Substitutions in a nanobody against an IS110 family transposase

The surface this nanobody covers on its target, an IS110 family transposase from Pseudomonadota, consists mainly of β-strands and neighbouring loops, with exposed hydrophobic side chains, a pair of acidic residues and some accessible backbone. The target sequence may be just one domain of the protein. All structures and binding effects here are computed rather than measured, so they may be mistaken.

Target sequence: MFYLGIDVCKKTLDCMLLDTSTGKAKSKSIPNTSAGFVQLLEWLAKQKAPDAHVVLEPTGVYHEPAALALSDAGLTLSLVNPAQARQFAHGLG

Starting nanobody: QVQLQESGGGSVQAGGSLKLSCAASGRTTSFVIMGWFRQAPGQDREFVATILKRFLILYADSVKGRFTISRDNAKNTGYLQMNSLKPEDTAVYYCAASDSVEDYDLNNLDYWGQGTQVTVSS

The two are predicted to dock like this:
């Protein structure tokens, strides 16, 4: 299962892709622009995670273009605030 | 020069609670990943919880629902709230962290603290 966490800033998206089956994660910084959203989708395809579950923290209005682009691409999104951290099970024992 | 120092360990009765802290010092202002691990005598170190940035959180199944990880990036400090403690939670608890890098292994982070003892008596 892949999760994509995005820390949205005015000019950038700081992305972290987590593979919960292996415990491995990868990061990438993408422009917060239409061209950047294409780069993000291409990066997800290269990582074999084109259907990752996206987790975004709302940051005023800066997250709205990215959320729309990813939703239009068919990805599942969850919006969380800093007080409501998302929790995942990891089967280490 | 980065140093992690755990605190808040101690002895409690089963069913009790403890809150561990992990203070970071040095020139790093924030970590991408902070996590907690534990090691009981004669056993391998095991994963307890990790928080990636502020919102991607994983727990070991054995602690899910009882432990809560959090962090305060302004203080460069991580926390582990441990509720409903059991004797099998007895271990040395280690804080670990990694800076922003392209690839991470949540089972082997870059920086480690010295550990703090948690003892839960029945």

Numbering is sequential along each chain, with no antibody scheme, and all substitutions are in the nanobody. At the start, CDR2 pairs K53 with target D7 and R54 with target E57, while its F55 rests against target G5, I6, V55 and V80. CDR3 makes backbone hydrogen bonds to target G23, A25 and S27. Each mutant is built from, and compared with, the best design so far.

1. K53G, L58H and V101P together are predicted to be deleterious. Originally, K53 forms its salt bridge, L58 lies against target L18 and F88, and V101 in CDR3 has a backbone hydrogen bond to target S27. The mutant cannot be placed reliably on the target, so there are no new contacts to tell the substitutions apart.

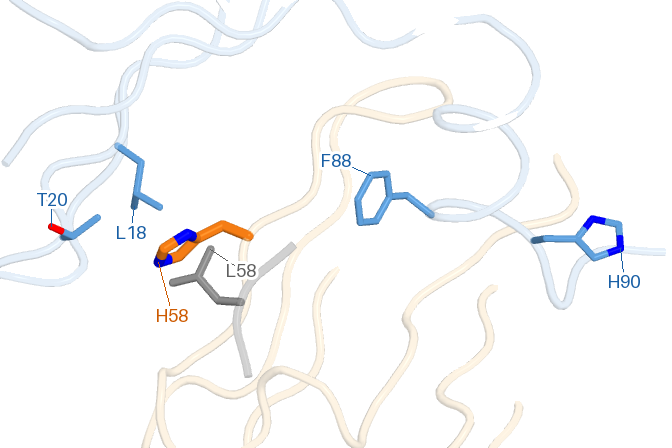
L58H near target L18, T20, F88 and H90, with the old side chain gray, the new one orange and target residues blue. Each close-up shows one of several predicted models, with close polar atoms joined by dashes; the text counts only contacts that most of the models share.

2. For K53G, S98D and D103E, the predicted effect is positive. In CDR3, D103 only grazes target A25 and K26, whereas the longer glutamate settles against K26; position 98 has no lasting contact either way. Glycine 53 gives up the salt bridge, but R54 now engages target D7 as well as E57, which may compensate. Nanobody L52 also gains target L18, and N107 bonds to the backbone of target T22. All three substitutions are carried forward.

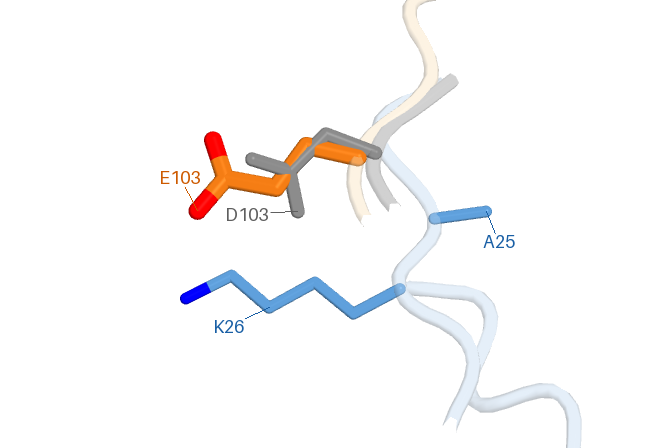
D103E with target A25 and K26.

3. The mutant with S30G, I57T and L58H is predicted to be deleterious. Positions 30 (CDR1) and 57 (CDR2) make no consistent contact before or after. Residue 58 moves from target A89, H90 and L92 to L18 and T20, and the pose shifts. R54 fits less closely against target D7 and V101 loses its bond to target S27, which may explain the setback.

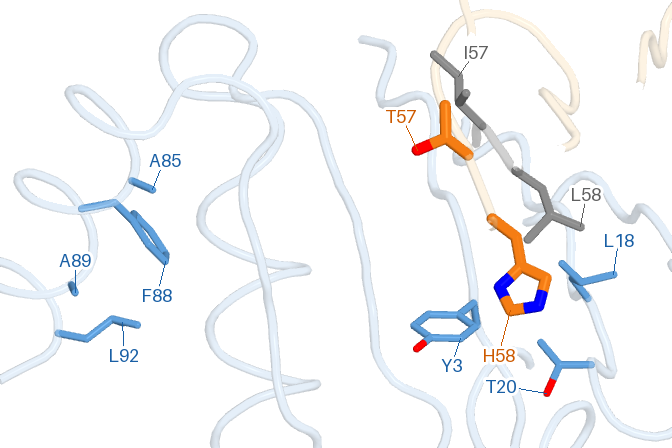
L58H and I57T with target L18, T20, A85 and L92 among the surrounding residues.

4. R54S, I57P and L58H, all in CDR2, have a strongly negative predicted effect. No dependable complex emerges. Serine cannot replace the arginine's salt bridges to target D7 and E57, a plausible cause, although proline could also distort the loop.

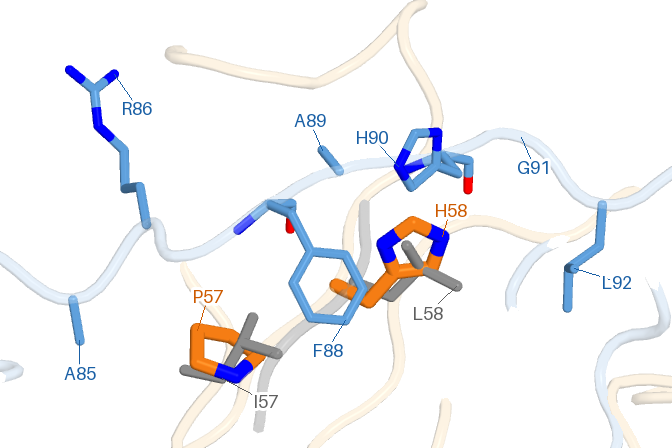
L58H and I57P overlaid on the earlier pose, near target A85, F88, H90 and L92.

5. With G53A, L58S and E103Q, the prediction is strongly deleterious, and the binding geometry becomes uncertain. Serine removes most of the hydrophobic side chain that meets target A89, H90 and L92, glutamine removes the negative charge beside target K26, and alanine adds bulk near target M16. Any of these could contribute.

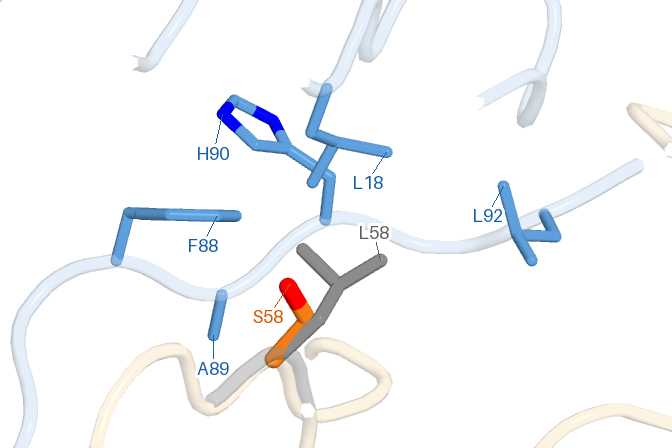
L58S overlaid on the earlier pose, near target L18, A89, H90 and L92.

6. Y59R, Y104F and D105R are predicted to be highly deleterious. No reliable pose is found. Y59 in CDR2 is peripheral, but Y104 in CDR3 lies against target M16 and A25 and hydrogen bonds to target S27. Phenylalanine lacks its hydroxyl, and arginine 105 would bring a positive charge near target K24, so both are suspects.

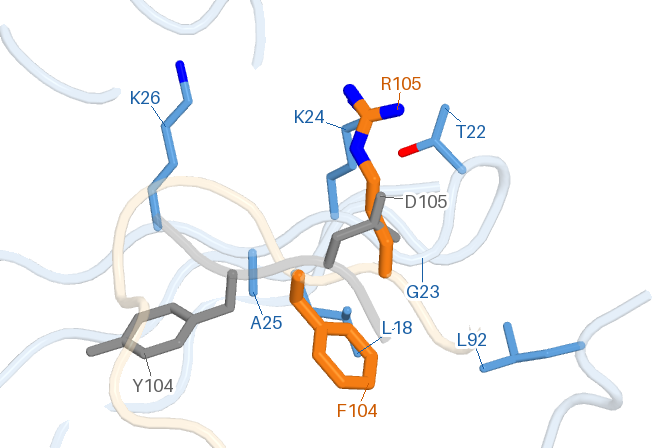
Y104F and D105R overlaid on the earlier pose, near target K24, A25 and K26.

7. The predicted effect of I57V, D105Y and L106Y is strongly negative. In CDR3, D105 skims target T22 to K24, while L106 bonds backbone to backbone with target G23 and contacts target L92. Adjacent tyrosines may be too bulky for this loop, but the mutant's placement is too uncertain to show it.

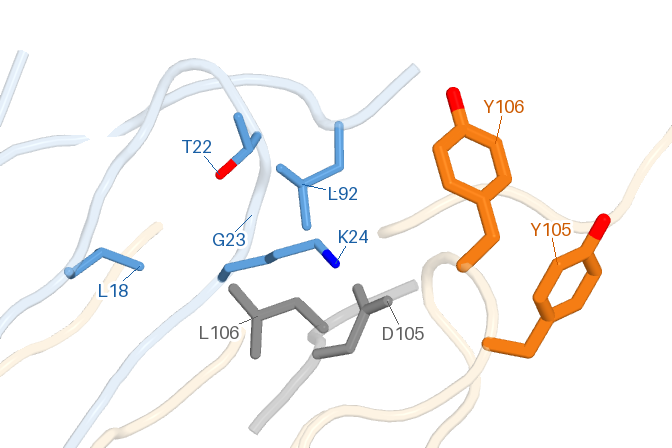
L106Y and D105Y overlaid on the earlier pose, near target T22, G23, K24 and L92.

8. V32K, I57T and V101P are predicted to be beneficial. Threonine 57 hydrogen bonds to the backbone of target A85, where isoleucine has no stable contact. Proline 101 keeps the bond to target S27 and may stiffen CDR3, while lysine 32 in CDR1 only brushes target M16 and S27. Nanobody F55 and L56 gain target V80 and Y3, respectively. I57T and V101P also appear in unfavorable mutants, so context seems to matter. The whole set is kept.

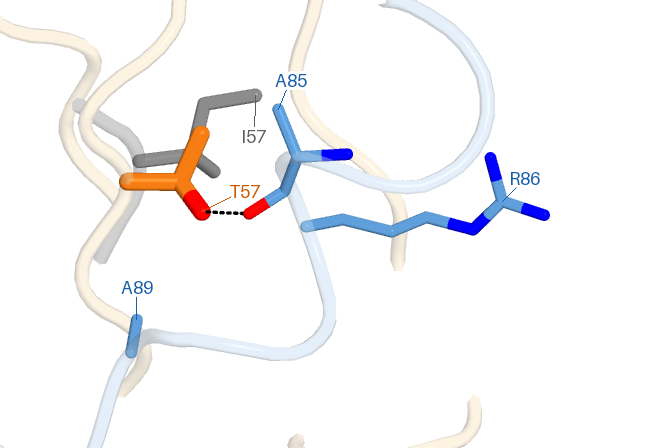
I57T with target A85, R86 and A89.

9. Combining R54K, L58H and Y104D gives a strongly negative predicted effect, with no trustworthy pose. Y104 now spans target M16 and A25 to S27, a surface that a small, charged aspartate could hardly cover. Lysine may also be unable to bridge target D7 and E57 as arginine does.

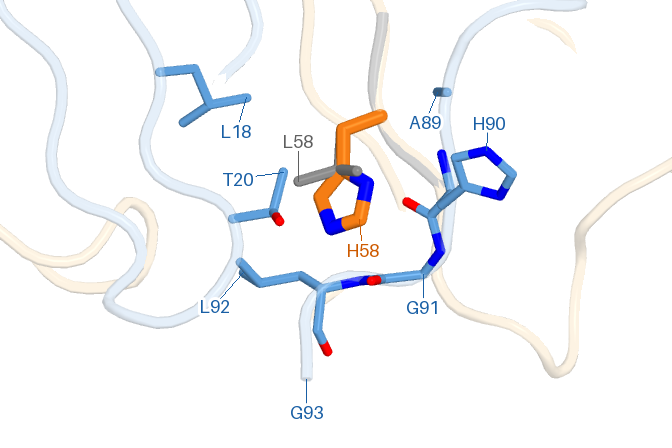
L58H overlaid on the earlier pose, near target L18, T20, H90 and L92.

10. L56I, E102D and Y104S are predicted to be strongly deleterious. Serine 104 leaves target M16, and its backbone bond moves from target A25 to S27, displacing the one E102 makes; aspartate 102 scarcely reaches S27. In CDR2, residue 56 slides from target Y3 to G5, I6 and D7, and F55 loses target V55 and L56. The nanobody seems to slip along the strands, perhaps for lack of the tyrosine ring.

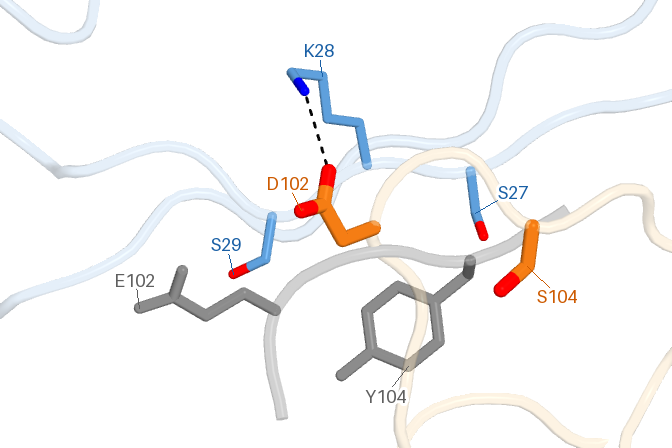
Y104S and E102D near target S27, K28 and S29, with the old binder overlaid on the new pose.

11. For L52I, L58F and P101R, the predicted effect is negative. Phenylalanine 58 keeps target L18 and L92 and adds Y3, T20 and H90, and arginine 101 preserves the bond to target S27. However, isoleucine 52 loses target L18, nanobody L56 loses target Y3, and R54 sits less snugly on target D7. The larger ring may gain its contacts at its neighbours' expense.

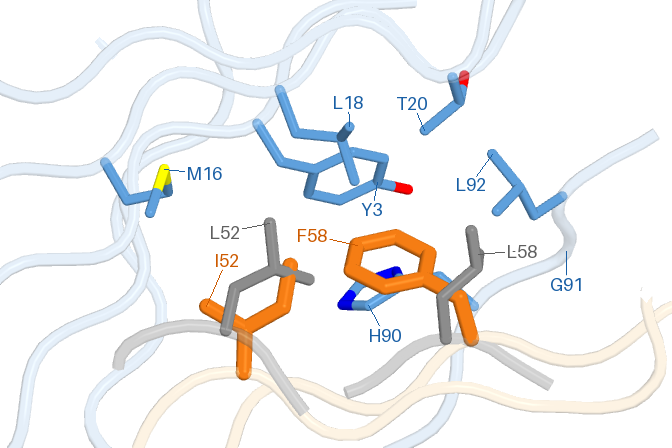
L58F and L52I with target Y3, M16, L18, T20 and L92.

12. L58H alone is predicted to be beneficial. Histidine keeps target L18 and exchanges L92 for T20, and nanobody L56 gains target G5 and V55. A compact, partly polar ring may suit the border between a leucine and a threonine. The earlier losses involving L58H therefore probably reflect its companion substitutions or a different background. This becomes the best design so far.

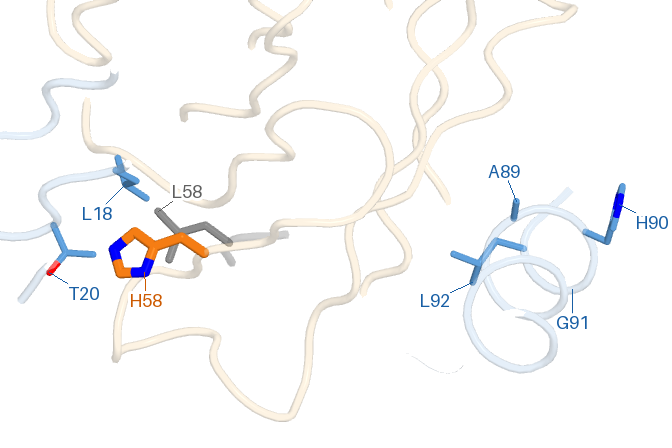
L58H with target L18, T20, H90 and L92.

13. K32V, G53L and L56I have a strongly negative predicted effect, leaving the pose unresolved. Position 32 merely returns to its original valine. Leucine 53 may crowd the space beside target M16, and β-branched isoleucine may fit target Y3, G5 and V55 less well than L56 does.

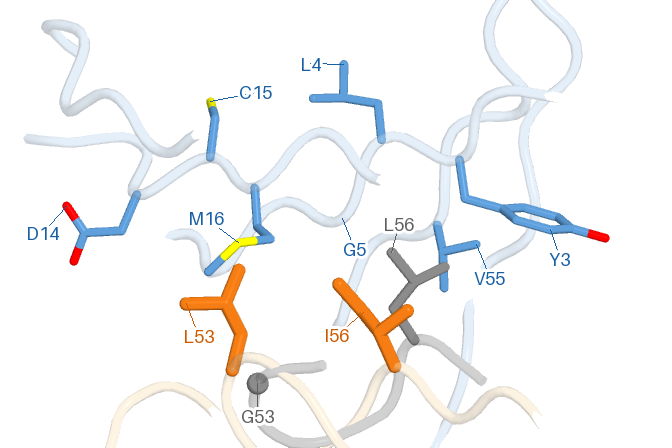
L56I and G53L near target Y3, G5, M16 and V55.

14. F31I, R54K and Y104L are predicted to be highly deleterious. Position 31 in CDR1 has no persistent contact in either form. Lysine 54 holds target D7 but loses E57. Leucine 104 retains target A25 but loses M16, K26 and S27, and nanobody I33 also leaves M16. A new salt bridge from E103 to target K26 apparently cannot offset these losses.

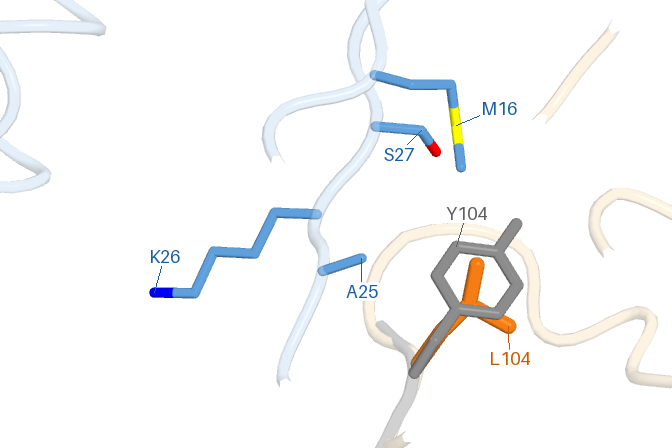
Y104L with target M16, A25, K26 and S27.

15. The prediction for I33F, L52F and L56W is strongly negative. I33 in CDR1 and L52 both contact target M16, L52 also reaches target L18, and nanobody L56 sits over target Y3, G5 and V55. Aromatics may overfill these spaces, though no credible pose is available to confirm this.

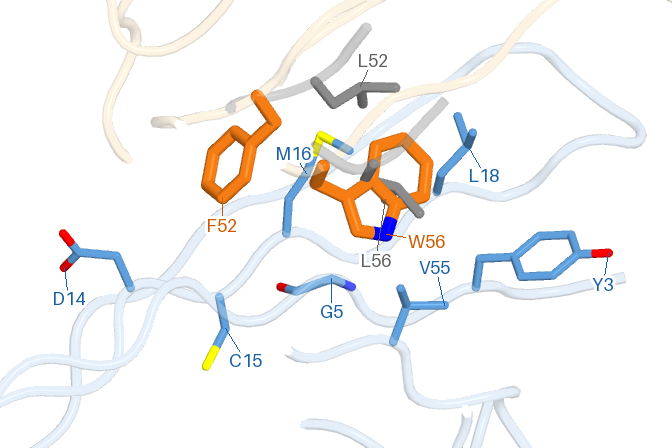
L56W and L52F near target Y3, G5, M16, L18 and V55.

16. F55T, H58Y and E103P are predicted to be strongly deleterious, and the mutant has no well-defined placement. F55 covers target I6, D7, V55, L56, E57 and V80, far more than threonine could. Tyrosine 58 adds bulk near target L18 and T20, and proline 103 could disturb the backbone pairing of CDR3, so the cause is not isolated.

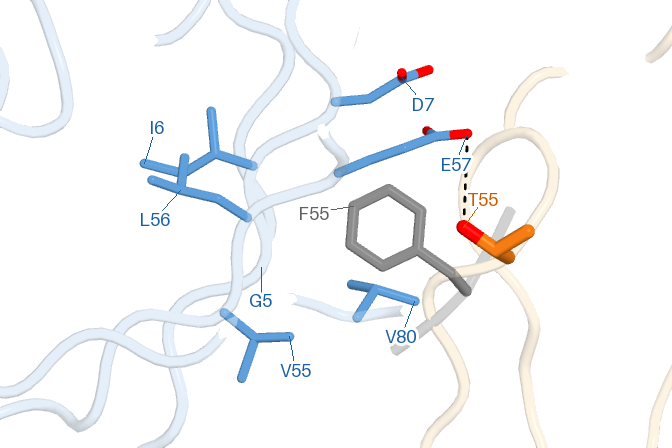
F55T with target I6, D7, V55, L56, E57 and V80.

The best design overall is mutant 12, which carries V32K, K53G, I57T, L58H, S98D, V101P and D103E. It is predicted to bind far better than the start, with a confidently modelled interface.

Final nanobody: QVQLQESGGGSVQAGGSLKLSCAASGRTTSFKIMGWFRQAPGQDREFVATILGRFLTHYADSVKGRFTISRDNAKNTGYLQMNSLKPEDTAVYYCAADDSPEEYDLNNLDYWGQGTQVTVSS

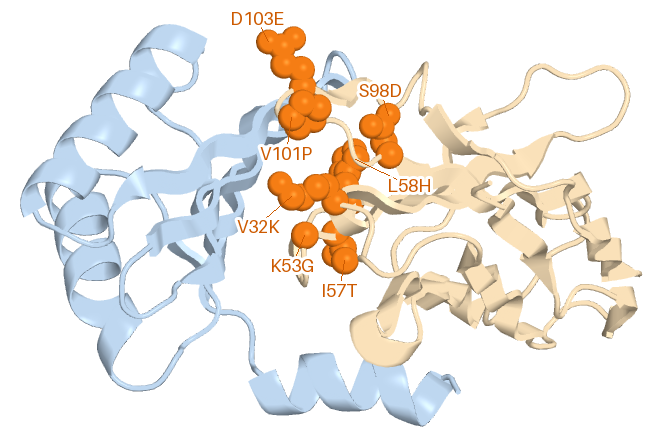
The final complex, with the target pale blue, the nanobody pale orange and side chains that differ from the start as orange spheres.

The predictions favor a binder that holds this target with both CDR2 and CDR3, although only L58H is tested alone. CDR2 does best with arginine at 54 to bridge target D7 and E57, a large hydrophobic ring at 55 over target I6, V55 and V80, and histidine at 58 against target L18 and T20. Medium aliphatic side chains at 33, 52 and 56 suit the strand face around target M16, L18 and Y3.

In CDR3, the models favor backbone bonds to target G23, A25 and S27, tyrosine at 104 reaching target M16 and S27, and acidic residues at 103 and 105 beside target K26 and K24. They argue against replacing R54, F55 or Y104, enlarging G53, and putting aromatics at 33, 52, 56, 105 or 106.